# Tuning a minibinder against ribosome-binding factor A

The target is ribosome-binding factor A from Gammaproteobacteria, a protein that helps the small ribosomal subunit mature. Its binding site combines helical surfaces with an exposed strand edge, and our 72-residue minibinder reaches across both.

Target sequence: MQGVDRTRRVAQAIAEELPAALREVKDPRVTGLITIHGVTVSRDLGVAKVRFDVLGGADTAAAVAGLHHAAGFLRSRLATALRLRRMPELRFELDPPSRIEDLLRRIGAEGGAA

Starting binder: MERFIYLLDDDGEPQTIRVAYEDGYVYIILYDEDGFMLSATAFEAKPEAFMKTFERVARELRREGIKILALQ

A model of the two together, with the target as the first chain:
């Protein structure tokens, strides 16, 4: 796997910590279940694209705006947790899930509703 | 606590689901063949939701016709 390891390792570290960091977001626009569908990091480690979806929230556009508003907090939280000197800027992309991803997010949303 | 489901996706590629319980949350995480995270979701729940969630994931995968290779 020579030649792709650094960006993939940073992307994986972000992806693994991001669900815990998202629990700390208190913006009221971030409602419903946020599911992370993957993270990719640019070659220069400047940008992390976070593919996500929201289920069960009242307004998808509001959730996107809330995540954009929280992006600085999330970036700082992840930088601290992962001990990264160069932490990519987070960009959130709403993206349709695969069939298996959709099944898992629906199960999660139903579990959270209880 | 954690349990794993090994499966084939719609293209026949191996994937792994980890269902875990930690700090009052159930996690459902999907990984590709190389162990890279494809999807992650978490919800607050009591510990008894862990096995219920694991069993639910396996049941729904079977209902959808998805090939399960192993449960651990």
């Amino acid at each position: 796997m020579q030649g792709v390891d650094r960006t993939r390792r940073v992307a994986q570290a972000i992806a693994e910590e991001l669900p815990a960091a998202l629990r700390e977001v208190k913006d009221p626009r971030v409602t419903g279940l946020i599911t992370i569908h993957g993270v990719t990091v640019s070659r220069d480690l400047g940008v992390a694209k976070v593919r996500f979806d929201v289920l069960g929230g009242a307004d998808t556009a509001a959730a996107v705006a809330g995540l954009h508003h929280a992006a600085g907090f999330l970036r700082s939280r992840l930088a601290t947790a992962l001990r990264l000197r160069r932490m990519p800027e987070l960009r959130f992309e709403l993206d349709p899930p695969s069939r298996i991803e959709d099944l898992l997010r629906r199960i999660g949303a139903e579990g959270g509703a209880a | 606590m954690e349990r794993f489901i090994y499966l084939l996706d719609d293209d026949g590629e191996p994937q792994t689901i980890r269902v875990a319980y930690e700090d009052g949350y159930v996690y459902i995480i999907l990984y590709d063949e190389d162990g890279f995270m494809l999807s992650a979701t978490a919800f607050e729940a009591k510990p008894e939701a862990f096995m219920k969630t694991f069993e639910r994931v396996a049941r729904e995968l079977r209902r959808e016709g998805i090939k399960i290779l192993a449960l651990q």

Every structure and binding outcome here comes from computation, and none from measurement. Each step makes one substitution in the baseline, the best binder so far, and compares the two.

## Step 1: Met37, in a binder loop

Q: Changing methionine 37 to phenylalanine would impair recognition of the target. True?

A: Not true; predicted recognition stays steady. Both side chains rest against the target's Ala15 and Ile36, and the ring also reaches Gly38. Meanwhile, binder Thr41 loses its packing with target Leu33 and Thr35, perhaps offsetting that gain. Methionine stays.

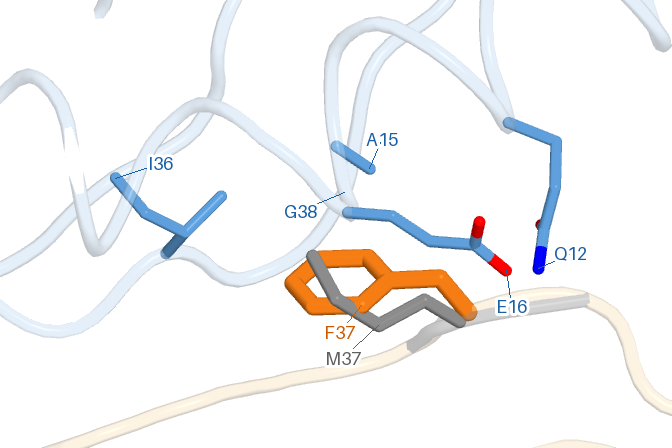
Methionine 37 to phenylalanine, with the old side chain gray, the new one orange, and target residues including Ala15, Ile36 and Gly38 blue. These views use one predicted model apiece and draw its polar contacts as dashes; a bond that most other predictions lack is treated as absent in the text.

## Step 2: Ala40, in the binder's fourth strand

Q: What is the binding consequence of changing alanine 40 to serine?

A: Predicted binding is essentially unaltered. Alanine makes a backbone hydrogen bond with target Ile36, as paired strands do, while serine holds no lasting contact. The binder's Tyr25 and Tyr27 also release target Arg23. Binder Leu30 gains contact with target Glu101, but that hardly explains why the losses cost so little. We keep alanine.

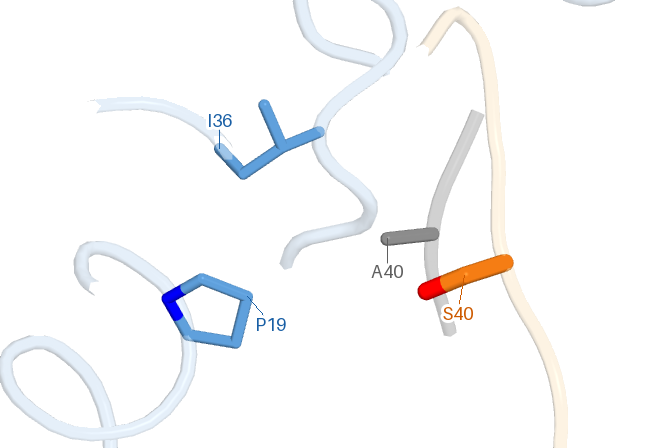
Alanine 40 to serine, with target Pro19 and Ile36.

## Step 3: Glu60, in the binder's helix

Q: Does changing glutamate 60 to aspartate disrupt association with the target?

A: No, modelled association is unaffected. Aspartate is one carbon shorter, carries the same charge and still lies against the target's Leu103 and Ile107. The extra reach appears unnecessary, though the baseline retains glutamate.

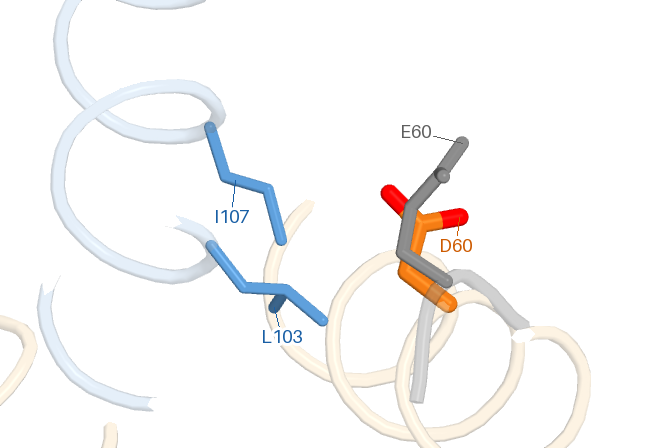
Glutamate 60 to aspartate, with target Leu103 and Ile107.

## Step 4: Leu61, in the binder's helix

Q: Should changing leucine 61 to lysine make the binder bind worse than the baseline?

A: Yes, it is predicted to bind worse. Leucine only grazes target Leu103, and the lysine variant cannot be placed reliably on the target. Leucine may help hold the binder's helix against its sheet, a hydrophobic job that suits a charged side chain poorly. Lysine is dropped.

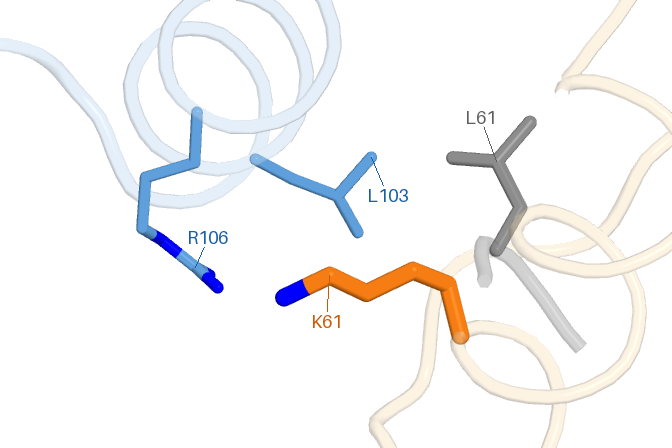
Leucine 61 to lysine, overlaid on the earlier pose, with target Leu103 and Arg106.

## Step 5: Asp34, in a binder loop

Q: Changing aspartate 34 to glutamate would impair recognition. True?

A: Not true; computed recognition holds level. Aspartate has no consistent partner, and the longer glutamate just brushes target Arg8 without forming a salt bridge. Binder Phe36 loses contact with target Gln12, as does binder Thr41 with target Thr35. The baseline stands.

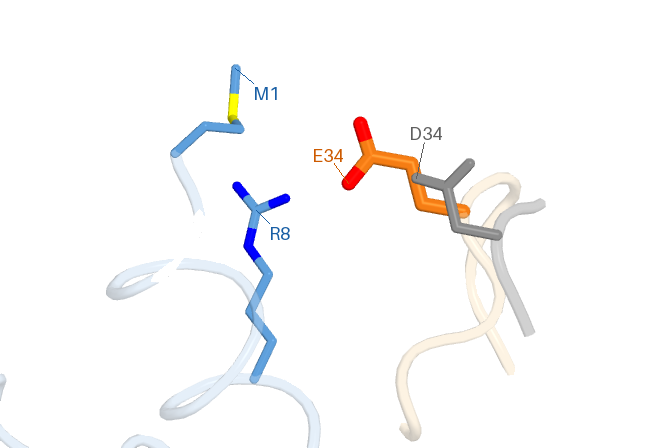
Aspartate 34 to glutamate, with target Met1 and Arg8.

## Step 6: Leu38, in the binder's fourth strand

Q: What does changing leucine 38 to valine mean for binding?

A: Little change is predicted. Leucine skims the target's Ile36, His37, Gly38 and Glu101, whereas the compact, strand-friendly valine settles against Glu101 alone. Trading glancing contacts for a firmer one seems an even exchange, and leucine remains.

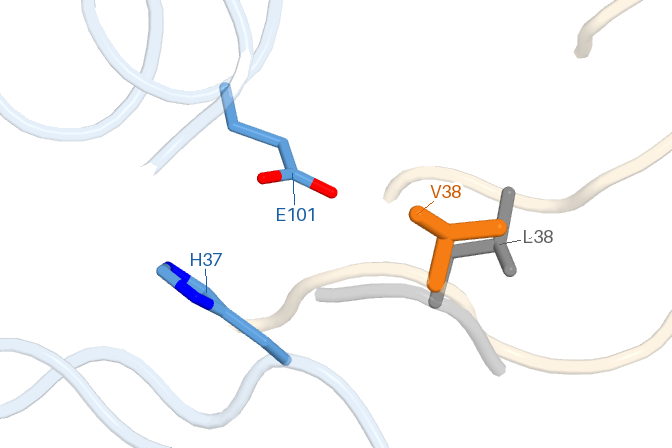
Leucine 38 to valine, with target His37 and Glu101.

## Step 7: Ser39, in the binder's fourth strand

Q: Does changing serine 39 to histidine disrupt association?

A: No, association is expected to be similar. Serine sits against target Glu101, while the larger histidine meets Leu104 and Arg105 instead. Binder Leu30 loses its own contact with Leu104, and binder Phe36 and Thr41 also shed packing. Contacts seem to be redistributed without net gain, so serine stays.

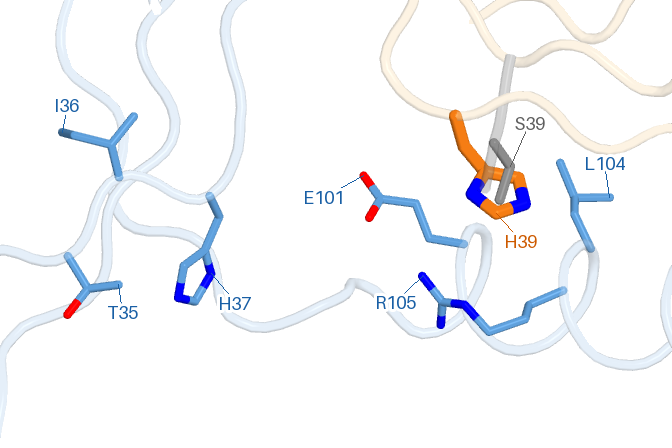
Serine 39 to histidine, with target residues including Glu101, Leu104 and Arg105.

## Step 8: Asp34, in a binder loop

Q: Should the aspartate 34 to phenylalanine variant bind worse than the baseline?

A: No, it is predicted to bind about the same. Neither residue engages the target consistently. The binder shifts, losing its tyrosine contacts with target Arg23 and bringing its Arg56 near the similarly charged target Arg106. These changes look unfavorable and leave the even result unexplained. Aspartate is retained.

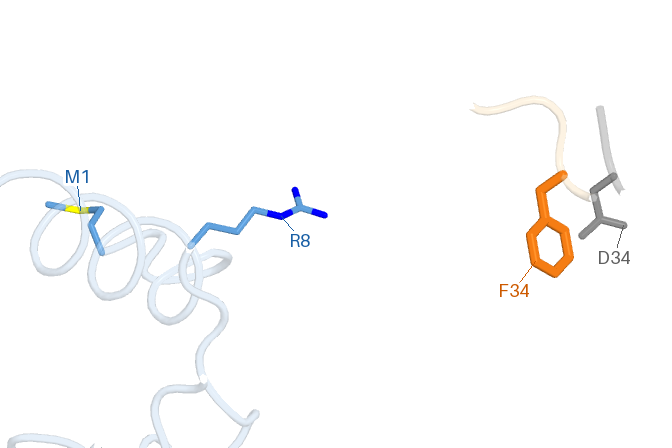
Aspartate 34 to phenylalanine, with target Met1 and Arg8.

## Step 9: Met37, in a binder loop

Q: Changing methionine 37 to glutamate would impair recognition. True?

A: Not true; modelled recognition stays steady. Glutamate gives up methionine's contacts with the target's nonpolar Ala15 and Ile36, a patch ill suited to a charge. The binder moves, loosening its hold on target Arg8 and Arg23. Methionine's packing is apparently dispensable in this design, but glutamate earns no place either.

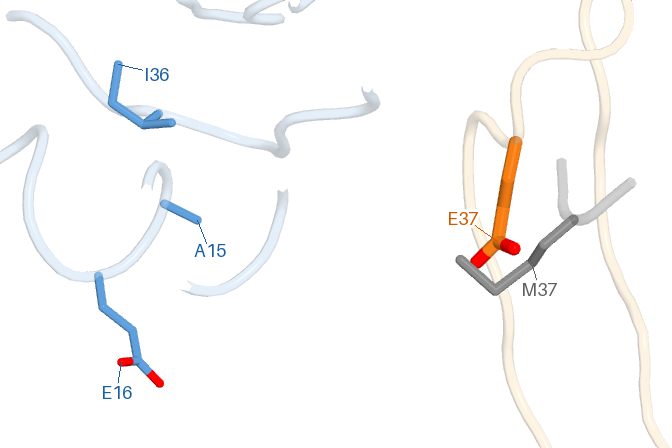
Methionine 37 to glutamate, with target Ala15, Glu16 and Ile36.

## Step 10: Leu30, in the binder's third strand

Q: How does changing leucine 30 to arginine affect binding?

A: Predicted binding is greatly enhanced. Leucine touches the target's Ile100 and Leu104. Arginine keeps those contacts and also lies against Glu101, forming a salt bridge with it. It probably suits this mixed surface because its hydrocarbon stem covers nonpolar residues while its positive tip meets the acid. Arg30 joins the baseline.

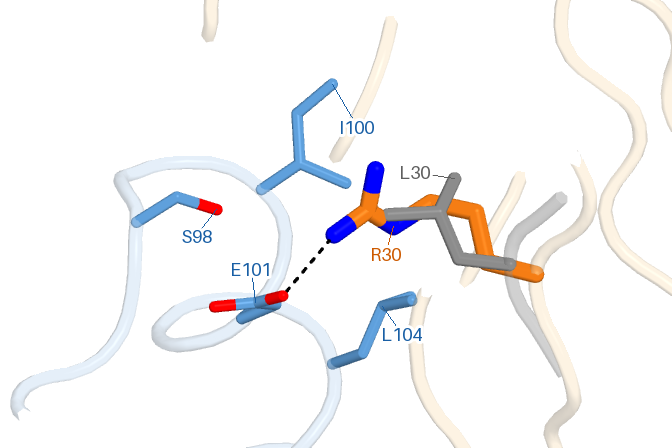
Leucine 30 to arginine, with target Ser98, Ile100, Glu101 and Leu104.

## Step 11: Asp23, in a binder loop

Q: Does changing aspartate 23 to tyrosine disrupt association?

A: Yes, predicted association is severely disrupted. Aspartate makes only slight contact with target Arg23, and the tyrosine variant yields no trustworthy binding geometry. So faint a contact does not explain the loss. Aspartate may stabilize the binder's turn or complement the arginine's charge at a distance. We keep it.

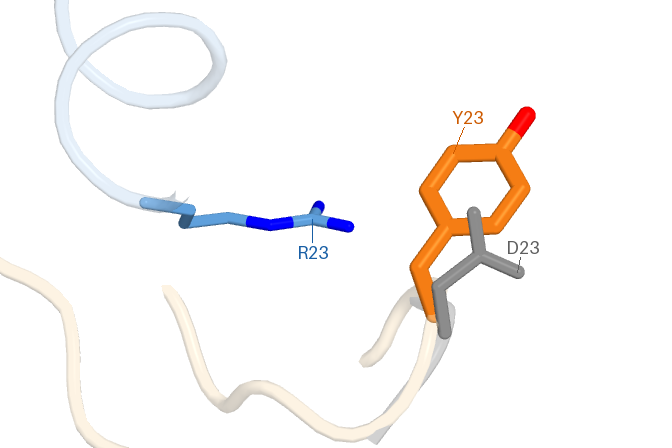
Aspartate 23 to tyrosine, overlaid on the earlier pose, with target Arg23.

## Step 12: Met37, in a binder loop

Q: With Arg30 in the binder, should the methionine 37 to phenylalanine variant bind worse than the baseline?

A: No, it is predicted to bind far better. Phenylalanine preserves the backbone hydrogen bond to target Gln12 and the packing with Ala15 and Ile36, and extends to Gly38. Binder Arg18 gains a salt bridge with target Glu16, and binder Arg56 a hydrogen bond to the backbone of target Ala113, although binder Thr41 loses one to target Ile34.

This substitution made little difference in step 1. The baselines differ only at position 30, so Arg30 may seat the binder in a way that lets the ring pay off. Phe37 is carried forward.

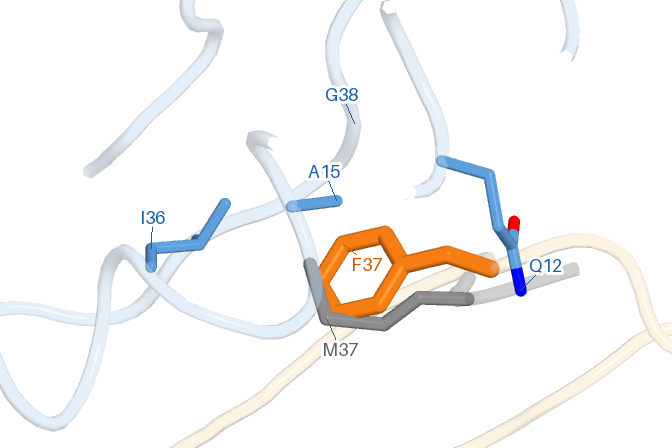
Methionine 37 to phenylalanine, with target Gln12, Ala15, Ile36 and Gly38.

## Step 13: Ile17, in the binder's second strand

Q: Changing isoleucine 17 to valine would impair recognition. True?

A: True, recognition is predicted to suffer. Valine still touches target Leu104, but with one carbon fewer it probably fills that hydrophobic space less snugly. Binder Arg56 also loses its hold on target Ala113 and Ala114. Isoleucine stays.

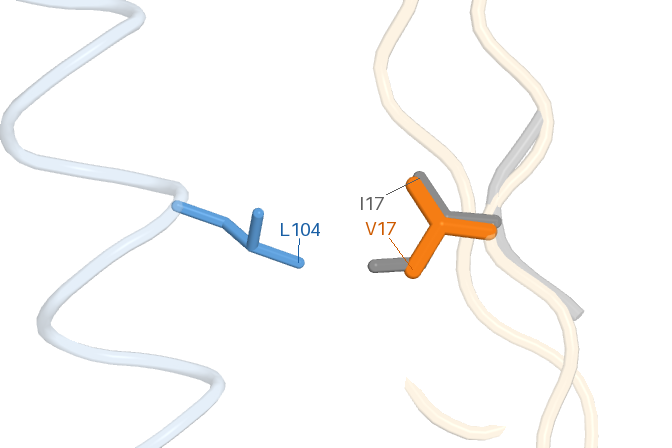
Isoleucine 17 to valine, with target Leu104.

## Step 14: Asp9, in the binder's first strand

Q: What is the binding consequence of changing aspartate 9 to glycine?

A: Computed binding is about the same. Both residues only brush target Ile100, so the acidic side chain seems to contribute little. Binder Arg56 again releases target Ala113 and Ala114, suggesting that this loss alone does not explain step 13. The baseline is unchanged.

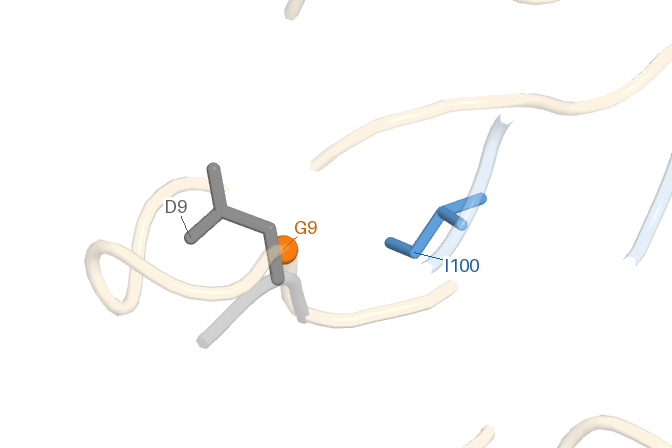
Aspartate 9 to glycine, with target Ile100.

## Step 15: Ala49, in the binder's helix

Q: Does changing alanine 49 to aspartate disrupt association?

A: No, predicted association is unaffected. Alanine lightly touches target Gly111, and aspartate finds no lasting partner. At this edge of the interface, a charge can presumably face water at little cost. Alanine remains.

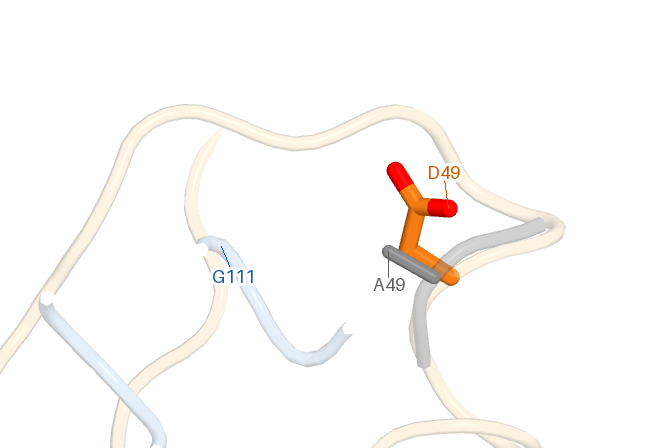
Alanine 49 to aspartate, with target Gly111.

## Step 16: Phe43, in the binder's fourth strand

Q: Should the phenylalanine 43 to serine variant bind worse than the baseline?

A: Yes, it is predicted to bind far worse. The ring covers the target's Gly108, Gly111 and Gly112, whose lack of side chains lets a flat group approach closely. Serine offers only a hydrogen bond to the Gly108 backbone, evidently a poor replacement. Binder Arg30 and Thr41 gain packing with target Leu104 and Arg105, respectively, while binder Arg56 loses the target's tail. We keep phenylalanine.

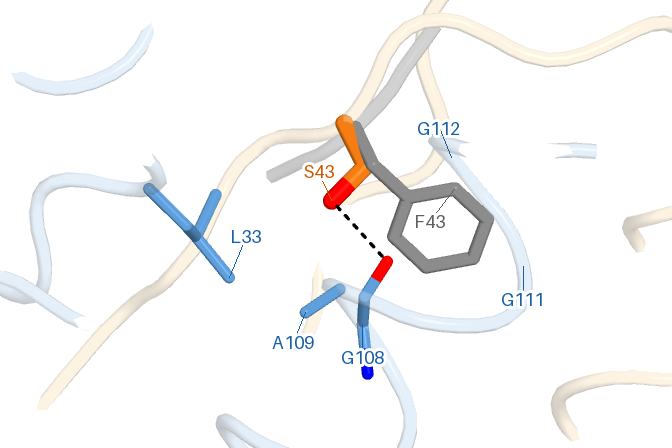
Phenylalanine 43 to serine, with target residues including Gly108, Gly111 and Gly112.

## Step 17: Ala40, in the binder's fourth strand

Q: Changing alanine 40 to tyrosine would impair recognition. True?

A: True, modelled recognition is heavily impaired. The backbone hydrogen bond with target Ile36 disappears, the binder shifts, and its Arg18 and Tyr31 lose target Glu16. Serine lost the same backbone bond harmlessly in step 2, on the starting design, so the likelier cause is tyrosine's bulk displacing the binder. Alanine stays.

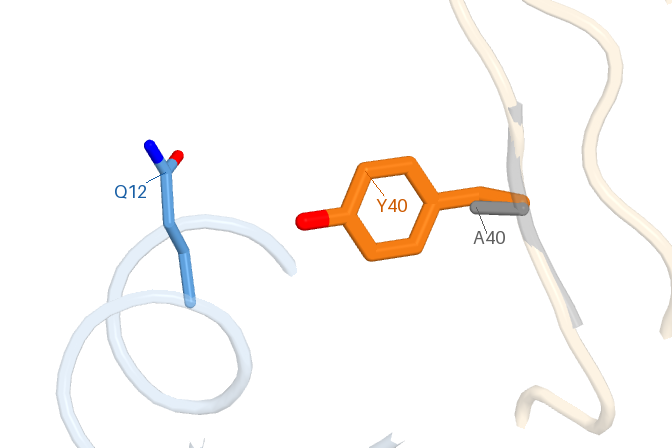
Alanine 40 to tyrosine, with the old binder overlaid on the new pose and target Gln12 shown.

## What this target wants

The best design combines leucine 30 to arginine with methionine 37 to phenylalanine. It is predicted to bind far better than the start, with a confidently modelled interface.

Final binder: MERFIYLLDDDGEPQTIRVAYEDGYVYIIRYDEDGFFLSATAFEAKPEAFMKTFERVARELRREGIKILALQ

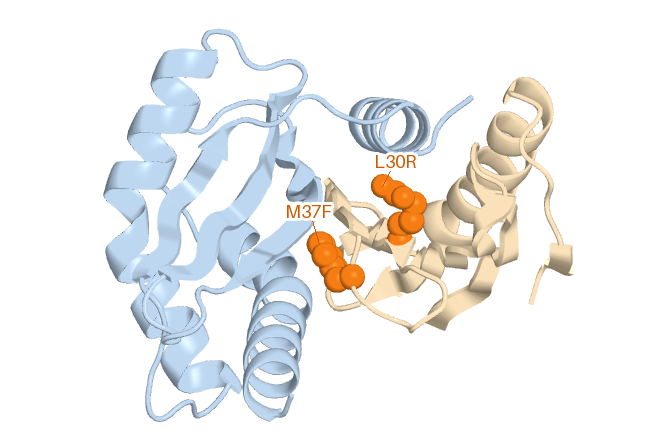
The final complex, with the target pale blue, the binder pale orange and the substituted side chains as orange spheres.

The predictions favor a long, positive side chain at binder position 30, spanning target Ile100 and Glu101. With that in place, they favor an aromatic ring at 37 over target Ala15, Ile36 and Gly38. They also favor a ring at 43 against the target's glycines, isoleucine at 17 against target Leu104, and a small residue at 40 beside the target's strand.

Around these, the model pairs binder Asp10 and Glu64 with target Arg99, binder Arg18 with target Glu16, and binder Arg56 with target Glu110, though no substitution tests these directly. Binder positions 9, 34, 38, 39, 49 and 60 tolerate the changes tried, without predicted gain.

The predictions argue against bulk at binder position 40, shrinking 17 or 43, lysine at 61 and tyrosine at 23, even though those last two positions have little direct contact with the target.